# Mutating an antibody Fv against ribosomal protein uS15

Target, small ribosomal subunit protein uS15 from Escherichia coli: MSLSTEATAKIVSEFGRDANDTGSTEVQVALLTAQINHLQGHFAEHKKDHHSRRGLLRMVSQRRKLLDYLKRKDVARYTQLIERLGLRR

Starting Fv: VH: QVQLVQSGAEVKKPGASVKVSCKAFGYNFTFFTIHWVRQAPGQGLEWVGWIITNNGVTNYAQKFQGRVTMTRDTSISTAYMELSRLRSDDTAVYYCARETVITLKLDIWGQGTMVTVSS VL: DIQMTQSPSSVSASVGDRVTIACRASESIRNYLNWYQQRPGKAPQLLIYAATRLQSGVPSRFSGSGSGTDFTLTINSLQPEDFATYYCQQSGTTPLTFGGGTKLEIK

Folding the sequences together gives this model.
Amino acid sequence: MSLSTEATAKIVSEFGRDANDTGSTEVQVALLTAQINHLQGHFAEHKKDHHSRRGLLRMVSQRRKLLDYLKRKDVARYTQLIERLGLRR
Amino acid sequence: QVQLVQSGAEVKKPGASVKVSCKAFGYNFTFFTIHWVRQAPGQGLEWVGWIITNNGVTNYAQKFQGRVTMTRDTSISTAYMELSRLRSDDTAVYYCARETVITLKLDIWGQGTMVTVSS
Amino acid sequence: DIQMTQSPSSVSASVGDRVTIACRASESIRNYLNWYQQRPGKAPQLLIYAATRLQSGVPSRFSGSGSGTDFTLTINSLQPEDFATYYCQQSGTTPLTFGGGTKLEIK
Repeated sequence: MSLSTEATAKIVSEFGRDANDTGSTEVQVALLTAQINHLQGHFAEHKKDHHSRRGLLRMVSQRRKLLDYLKRKDVARYTQLIERLGLRR
Repeated sequence: QVQLVQSGAEVKKPGASVKVSCKAFGYNFTFFTIHWVRQAPGQGLEWVGWIITNNGVTNYAQKFQGRVTMTRDTSISTAYMELSRLRSDDTAVYYCARETVITLKLDIWGQGTMVTVSS
Repeated sequence: DIQMTQSPSSVSASVGDRVTIACRASESIRNYLNWYQQRPGKAPQLLIYAATRLQSGVPSRFSGSGSGTDFTLTINSLQPEDFATYYCQQSGTTPLTFGGGTKLEIK
């Protein structure tokens, strides 16, 4: 279950920067976080949807990898991003 | 404490303009979008528009396009909504509200600013 | 524009009752649906977001369900402080639109 076109565009606008790979990383993490939050709401309603559960776990893993990458590249950007997204640490 | 504090009530004549302020406290202002929502007396809620405080990008409801301008001053953590060419049916309480774009929720609201437009 | 239709427009109930409020969207809004409580003379307060997610600090007697076009807010074991007007709001497409409200009166 994907985000709406308008929600995606707003996330890109808010998290996107003119920086090359930098804006792309933050945008990807933000999009994943929105999708994870969306699917968590789905789970509250449809707890037996194992297909969606596997998709959620893949997205959480992908987000972790991107966050780890960003932390290695630029700790300040990583710190701001996790604060901005309400992620612990 | 996280809060939004709005400017005081305004009384205006038709044809005038009004500028309402919304000052953020207790959080990083540029991390959240600010929405403006109004409520005419005895009526429901009506979305006016939003401003992305980080970059100043706006989106207005079509009925306000051309009459509304949303701005912000990040140095004082304040958003503004200016509505021009006022008419009596613009009489309403105008709220600002904070949005986390990730969840698309309006989690903190200002106390509201009553704008009265009368002859 | 996406029309949001709430029903009922008002409801009267007693403390301890279970109350349900319905909200229907004119087209699918997936789970992009929020619920707000507005006490007389006060700003709205967020209760539920993403159709089913309880906002931090909101009592667990509030719950949301539904997806697509049909949504429900449920208040279990109604309390005196729940006397208010409730609004649904779709958040997926601009212009953002609200239901007409449901006024909950406590007997």

The site is mostly helical. It combines a charged stretch (Glu6, Lys10, Glu14), a largely hydrophobic patch (Ile11, Phe15, Ala30, Thr33, Ala34, Leu85) and a polar edge around Asn37 and His38. Every structure and binding outcome here is a computational prediction, and none comes from an assay.

H: and L: mark the heavy and light chains, and unprefixed residues belong to the target. Numbering is sequential along each chain. Each mutant is made from and compared with the parent sequence, meaning the best design so far, and its mutations carry forward only where stated.

## The hydrophobic patch and the charged stretch

Mutant 1. Predicted affinity annotation (H:H35Y + H:I102V): no real departure from the parent sequence. H:Tyr35 hydrogen-bonds to Lys10, as the histidine does. In CDR-H3, the shorter H:Val102 loses Phe15 but keeps Ala30, Thr33, Ala34 and Leu85, and its backbone gains a hydrogen bond to Asn37. Loss and gain may offset each other.

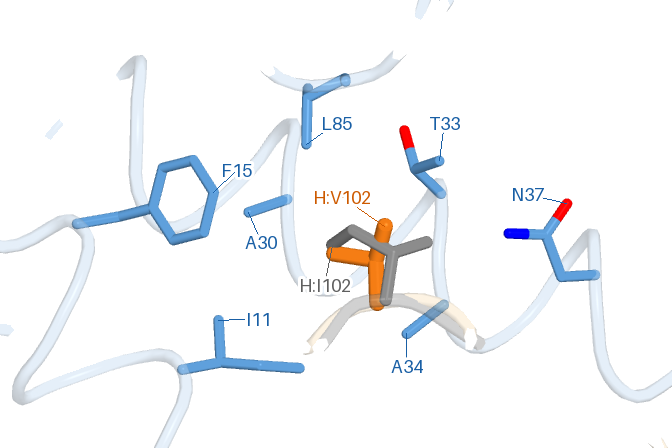
H:I102V near Phe15, Ala34, Asn37 and Leu85, with the old side chain gray, the new one orange and target residues blue. These views use one predicted model apiece and draw its polar contacts as dashes; some don't hold up in repeat predictions, and the text doesn't count them.

Mutant 2. Our calculations indicate that H:T33Q + H:N59D + L:R53L + L:G92A strongly disfavors complex formation. In the parent sequence, H:Thr33 hydrogen-bonds to Glu14 and L:Arg53 to the Asn37 backbone. Disturbing these could matter, but the mutant cannot be placed reliably on the target, so the cause stays open.

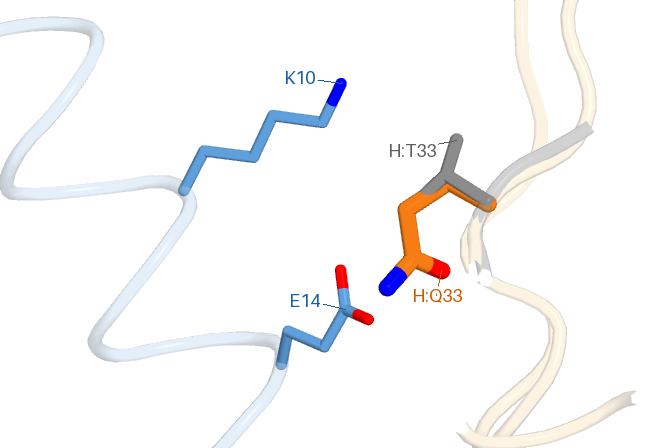
H:T33Q beside Lys10 and Glu14, with the mutant laid onto the parent's pose.

Mutant 3. As far as predicted binding goes, H:F32Y + L:T94K is detrimental. L:Lys94 keeps a backbone hydrogen bond to Glu6 but lacks the one made by the threonine hydroxyl, and no salt bridge replaces it. Either ring at H:32 only grazes Glu14, which makes the lost hydroxyl the likelier cause.

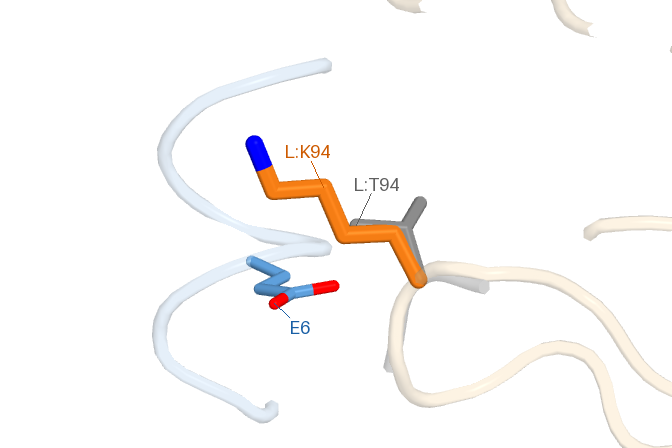
L:T94K beside Glu6.

Mutant 4. Predicted affinity annotation (H:T100Y + H:V101T): improvement over the parent sequence. H:Tyr100 reaches the Leu85 backbone with a hydrogen bond, where threonine has no stable contact. H:Thr101, similar in shape to valine, stays against Lys10, Ile11 and Glu14, giving up Phe15 while adding a hydrogen bond to Glu14. Either new bond could contribute, and both mutations carry forward.

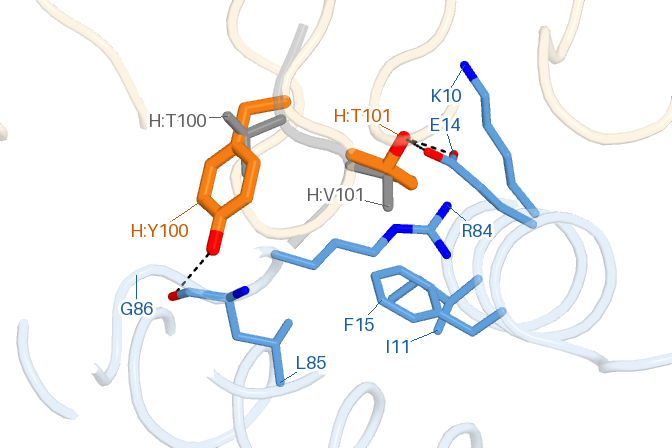
H:T100Y and H:V101T with Lys10, Ile11, Glu14, Phe15 and Leu85.

## The N-terminal segment, His38 and the turn after Glu14

Mutant 5. Our calculations indicate that H:L104F + L:Y32W is about neutral toward complex formation. H:Phe104 rests against Ala7 and Ile11, where leucine only brushes Ala7. L:Trp32 trades a hydrogen bond to the Ser4 backbone for contact with Leu3 and His38, and L:Arg53 loses its bond to Asn37. The added packing seems only to balance the losses.

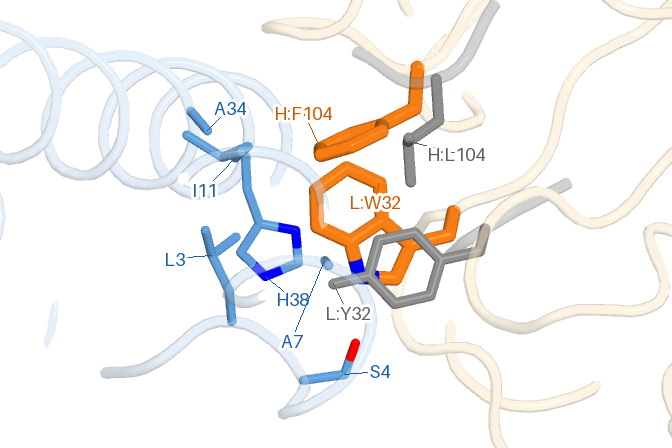
L:Y32W and H:L104F with Leu3, Ser4, Ala7, Ile11 and His38.

Mutant 6. For binding the target, H:F32Y + H:N54K + L:R30S + L:T94S is predicted to be beneficial. H:Lys54 keeps asparagine's hydrogen bond to the Glu14 backbone and adds one to the Gly16 backbone, plausibly because a long, flexible amine suits carbonyls exposed at a helix end. L:Ser30 bonds to His38, replacing arginine's contacts with Ser2 and Ser4. L:Ser94 preserves the hydrogen bonds to Glu6, and H:Tyr32 remains peripheral. No single mutation can take the credit, and all four carry forward.

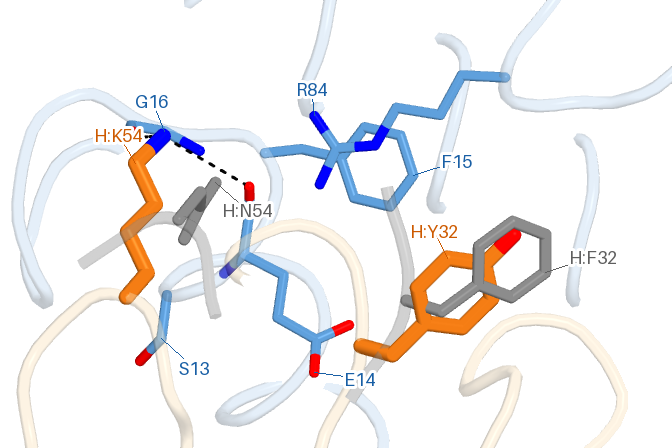
H:N54K and H:F32Y with Ser13, Glu14, Gly16 and Arg84.

## Around Lys10 and Glu14

Mutant 7. Predicted affinity annotation (H:T33E + L:S30I): steep decline from the parent sequence. H:Glu33 forms a salt bridge with Lys10, but it gives up threonine's hydrogen bonds to Glu14 and puts a negative charge beside that carboxylate. Repulsion probably outweighs the new pairing. L:Ile30 also touches His38 without being able to hydrogen-bond as serine does.

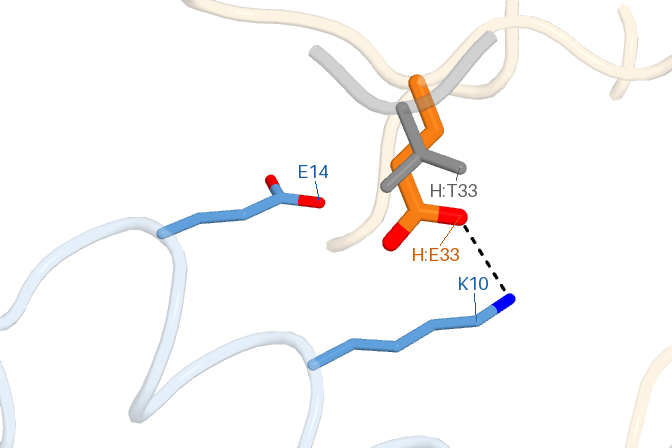
H:T33E with Lys10 and Glu14.

Mutant 8. Our calculations indicate that H:W50E + H:Y100D strongly disfavors complex formation. H:Glu50 gains a salt bridge to Lys10 at the cost of an indole that covers Glu6 and Lys10 and hydrogen-bonds to Glu6. The short H:Asp100 loses tyrosine's bonds to the Arg84 and Leu85 backbone. An extra ion pair appears to be poor compensation for these aromatic contacts.

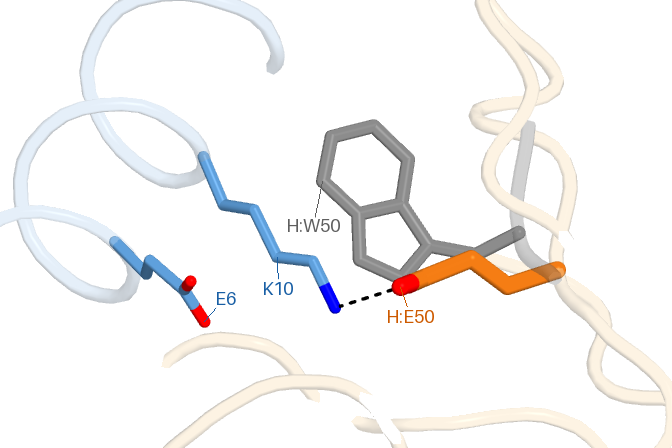
H:W50E with Glu6 and Lys10.

## The His38 edge and the C-terminal helix

Mutant 9. As far as modelled binding goes, H:N59Y + L:Y32N is detrimental. L:Tyr32 lies against His38 and hydrogen-bonds to it, whereas the smaller L:Asn32 makes no lasting contact. H:Tyr59 does reach Glu6, but the Fv shifts and H:Trp50 loses its hold on that residue. Either mutation could drive the shift.

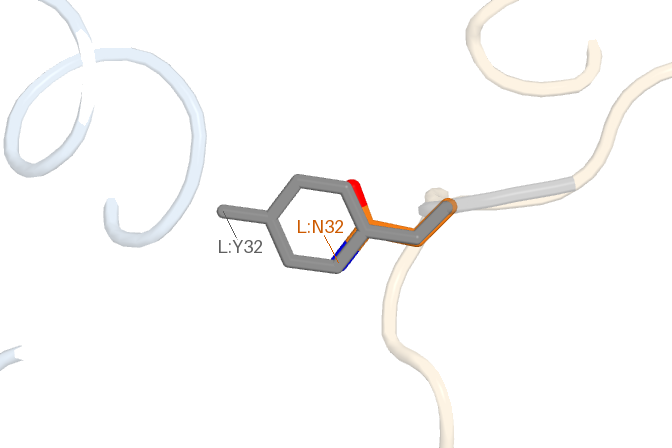
L:Y32N, with the old binder laid onto the new pose and no target residue close enough to draw.

Mutant 10. Predicted affinity annotation (H:Y100M + H:T101H): decline from the parent sequence. H:Met100 has no hydroxyl to offer the Arg84 and Leu85 backbone and finds no stable partner. H:His101 leaves Lys10 and Glu14 for Leu85 and Gly86, suggesting that the ring does not fit the space threonine occupies.

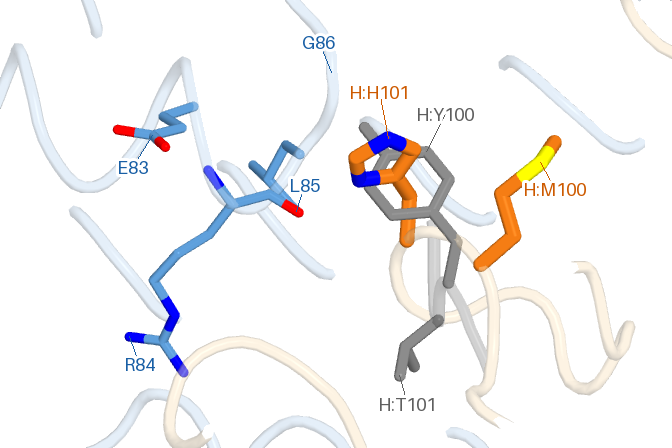
H:Y100M and H:T101H near Arg84, Leu85 and Gly86, with the old binder laid onto the new pose.

Mutant 11. Our calculations indicate that L:N31S + L:S94R disfavors complex formation. L:Ser31 seems too short to keep asparagine's hydrogen bond to His38. L:Arg94 lies against Glu6 but loses serine's hydrogen bonds. As with lysine earlier, a positive charge here yields no salt bridge.

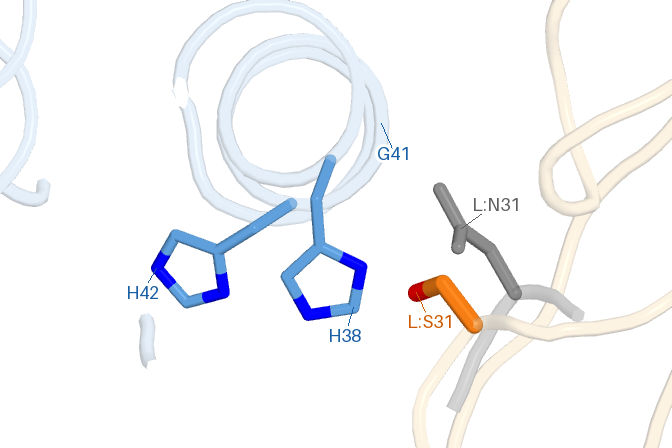
L:N31S with His38, Gly41 and His42.

## CDR-H2 and the hydrophobic patch

Mutant 12. For binding the target, H:I52D + H:L104Y is predicted to be highly detrimental. In the parent sequence, H:Ile52 sits against Lys10 and Ser13, while H:Leu104 only skims Ala7 and Lys10. Aspartate might be repelled by nearby Glu14, or tyrosine might crowd the interface, but no dependable model of this complex is available to tell.

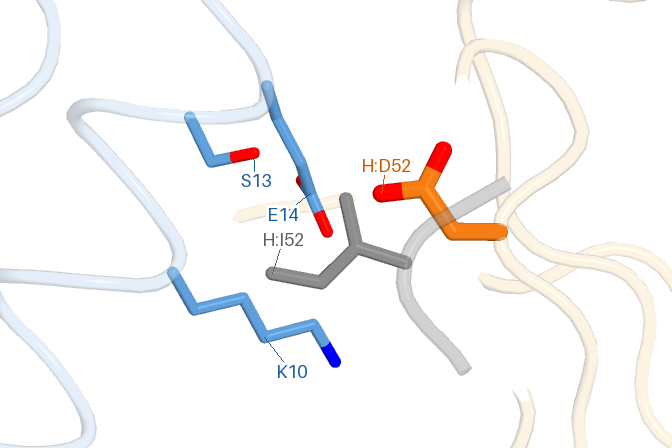
H:I52D with Lys10, Ser13 and Glu14.

Mutant 13. Predicted affinity annotation (H:T53P + H:K54S + H:I102V + L:S30R): decline from the parent sequence. H:Ser54 loses lysine's bonds to the Glu14 and Gly16 backbone. H:Val102 drops Ile11 and Ala30, although its backbone bonds to Asn37. L:Arg30 trades His38 for the Ser2 backbone, and H:Pro53, like threonine, stays out of contact. The cost may be spread across several positions.

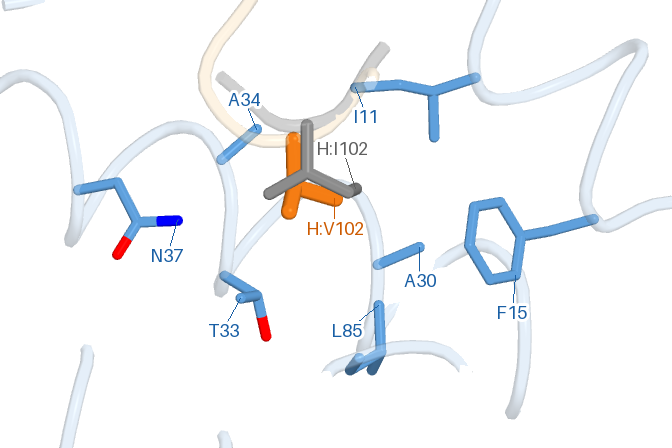
H:I102V with Ile11, Phe15, Ala30, Asn37 and Leu85.

Mutant 14. Our calculations indicate that H:I102V + L:S94T strongly disfavors complex formation. H:Val102 loses Ile11, Ala30 and Leu85, this time without a bond to Asn37. L:Thr94 keeps its side-chain bond to Glu6 but lacks the backbone one. Both residues are tolerated in mutant 1, so their effect probably depends on the surrounding sequence, and the contacts only partly explain so large a drop.

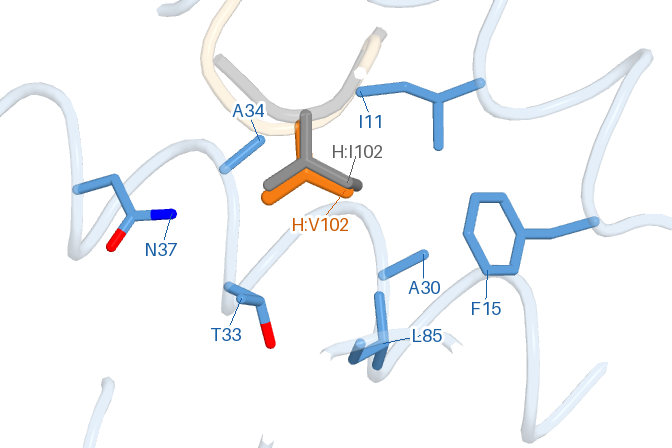
H:I102V with Ile11, Phe15, Ala30, Thr33, Ala34 and Leu85.

## The light-chain loops, from Glu6 to Asn37

Mutant 15. As far as predicted binding goes, H:H35Q + L:L96W is beneficial. L:Trp96 just reaches Glu6 and Lys10, which leucine does not, and H:Gln35 is as marginal to Lys10 as histidine. Elsewhere, H:Glu99 gains close contact with Lys10 and L:Arg53 bonds to the Asn37 backbone, while H:Trp50 loses its hydrogen bond to Glu6. The direct contacts explain little, so the pair may act by settling neighboring loops. Both mutations carry forward.

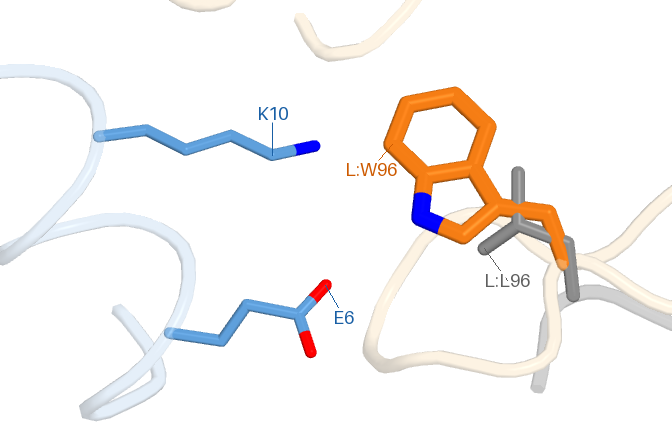
L:L96W with Glu6 and Lys10.

Mutant 16. Predicted affinity annotation (H:Y100H + L:N31Q): decline from the parent sequence. H:His100 keeps the bond to the Arg84 backbone. The longer L:Gln31 leaves His38 for Gly41 and the Asn37 backbone, while the bonds from L:Arg53 to Asn37 and L:Gly92 to Ser4 disappear. This points toward the light-chain mutation without isolating it.

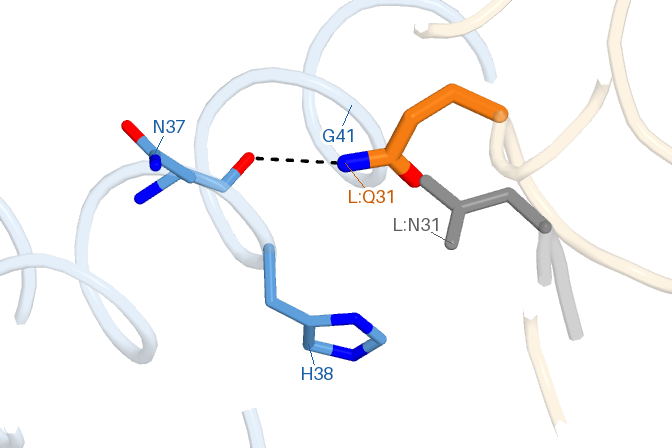
L:N31Q with Asn37, His38 and Gly41.

Mutant 17. Our calculations indicate that H:T30Q + L:R53S is about neutral toward complex formation. H:Gln30 gives up only glancing contacts with Glu14 and Arg84. L:Ser53 loses arginine's hydrogen bond to the Asn37 backbone, which suggests that this bond contributes little.

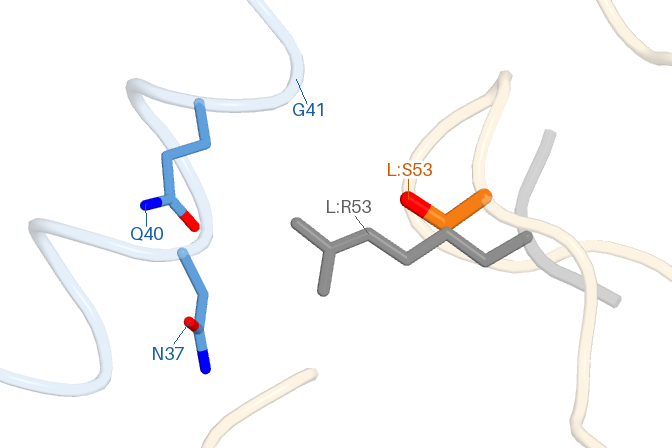
L:R53S with Asn37, Gln40 and Gly41.

## The whole interface

The best design is mutant 15: VH: QVQLVQSGAEVKKPGASVKVSCKAFGYNFTFYTIQWVRQAPGQGLEWVGWIITKNGVTNYAQKFQGRVTMTRDTSISTAYMELSRLRSDDTAVYYCAREYTITLKLDIWGQGTMVTVSS VL: DIQMTQSPSSVSASVGDRVTIACRASESISNYLNWYQQRPGKAPQLLIYAATRLQSGVPSRFSGSGSGTDFTLTINSLQPEDFATYYCQQSGTSPWTFGGGTKLEIK

It carries H:F32Y + H:H35Q + H:N54K + H:T100Y + H:V101T + L:R30S + L:T94S + L:L96W. It is predicted to bind far better than the starting Fv, and its interface is modelled with confidence.

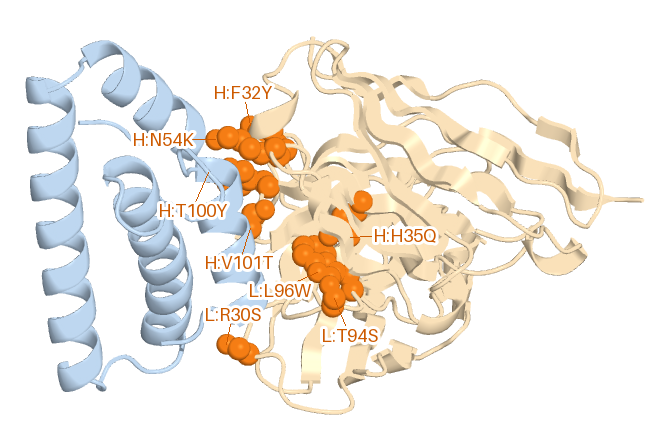
The final complex, with the target pale blue, the binder pale orange and side chains that differ from the start as orange spheres.

Because the mutations come in groups, preferences at single positions are inferences. In CDR-H3, the predictions favor H:Ile102 filling the hydrophobic patch, a compact H:Thr101 offering a hydroxyl to Glu14, and H:Tyr100 reaching the backbone near Arg84. Along the charged stretch, they favor H:Glu99 paired with Lys10, H:Trp50 and H:Ile52 covering that lysine, H:Thr33 bonding to Glu14 and a long H:Lys54 reaching the Gly16 backbone. In the light chain, they favor L:Ser30, L:Asn31 and an aromatic L:32 around His38, with a small hydroxyl at L:94 for Glu6. H:Gln35 with L:Trp96 appears to help indirectly.

The predictions disfavor designs with added acids at H:33, H:50, H:52 or H:100, even when a new salt bridge to Lys10 forms. They also argue against long basic residues at L:94, a bulky ring at H:101, a change of length at L:31 and trimming H:102 to valine.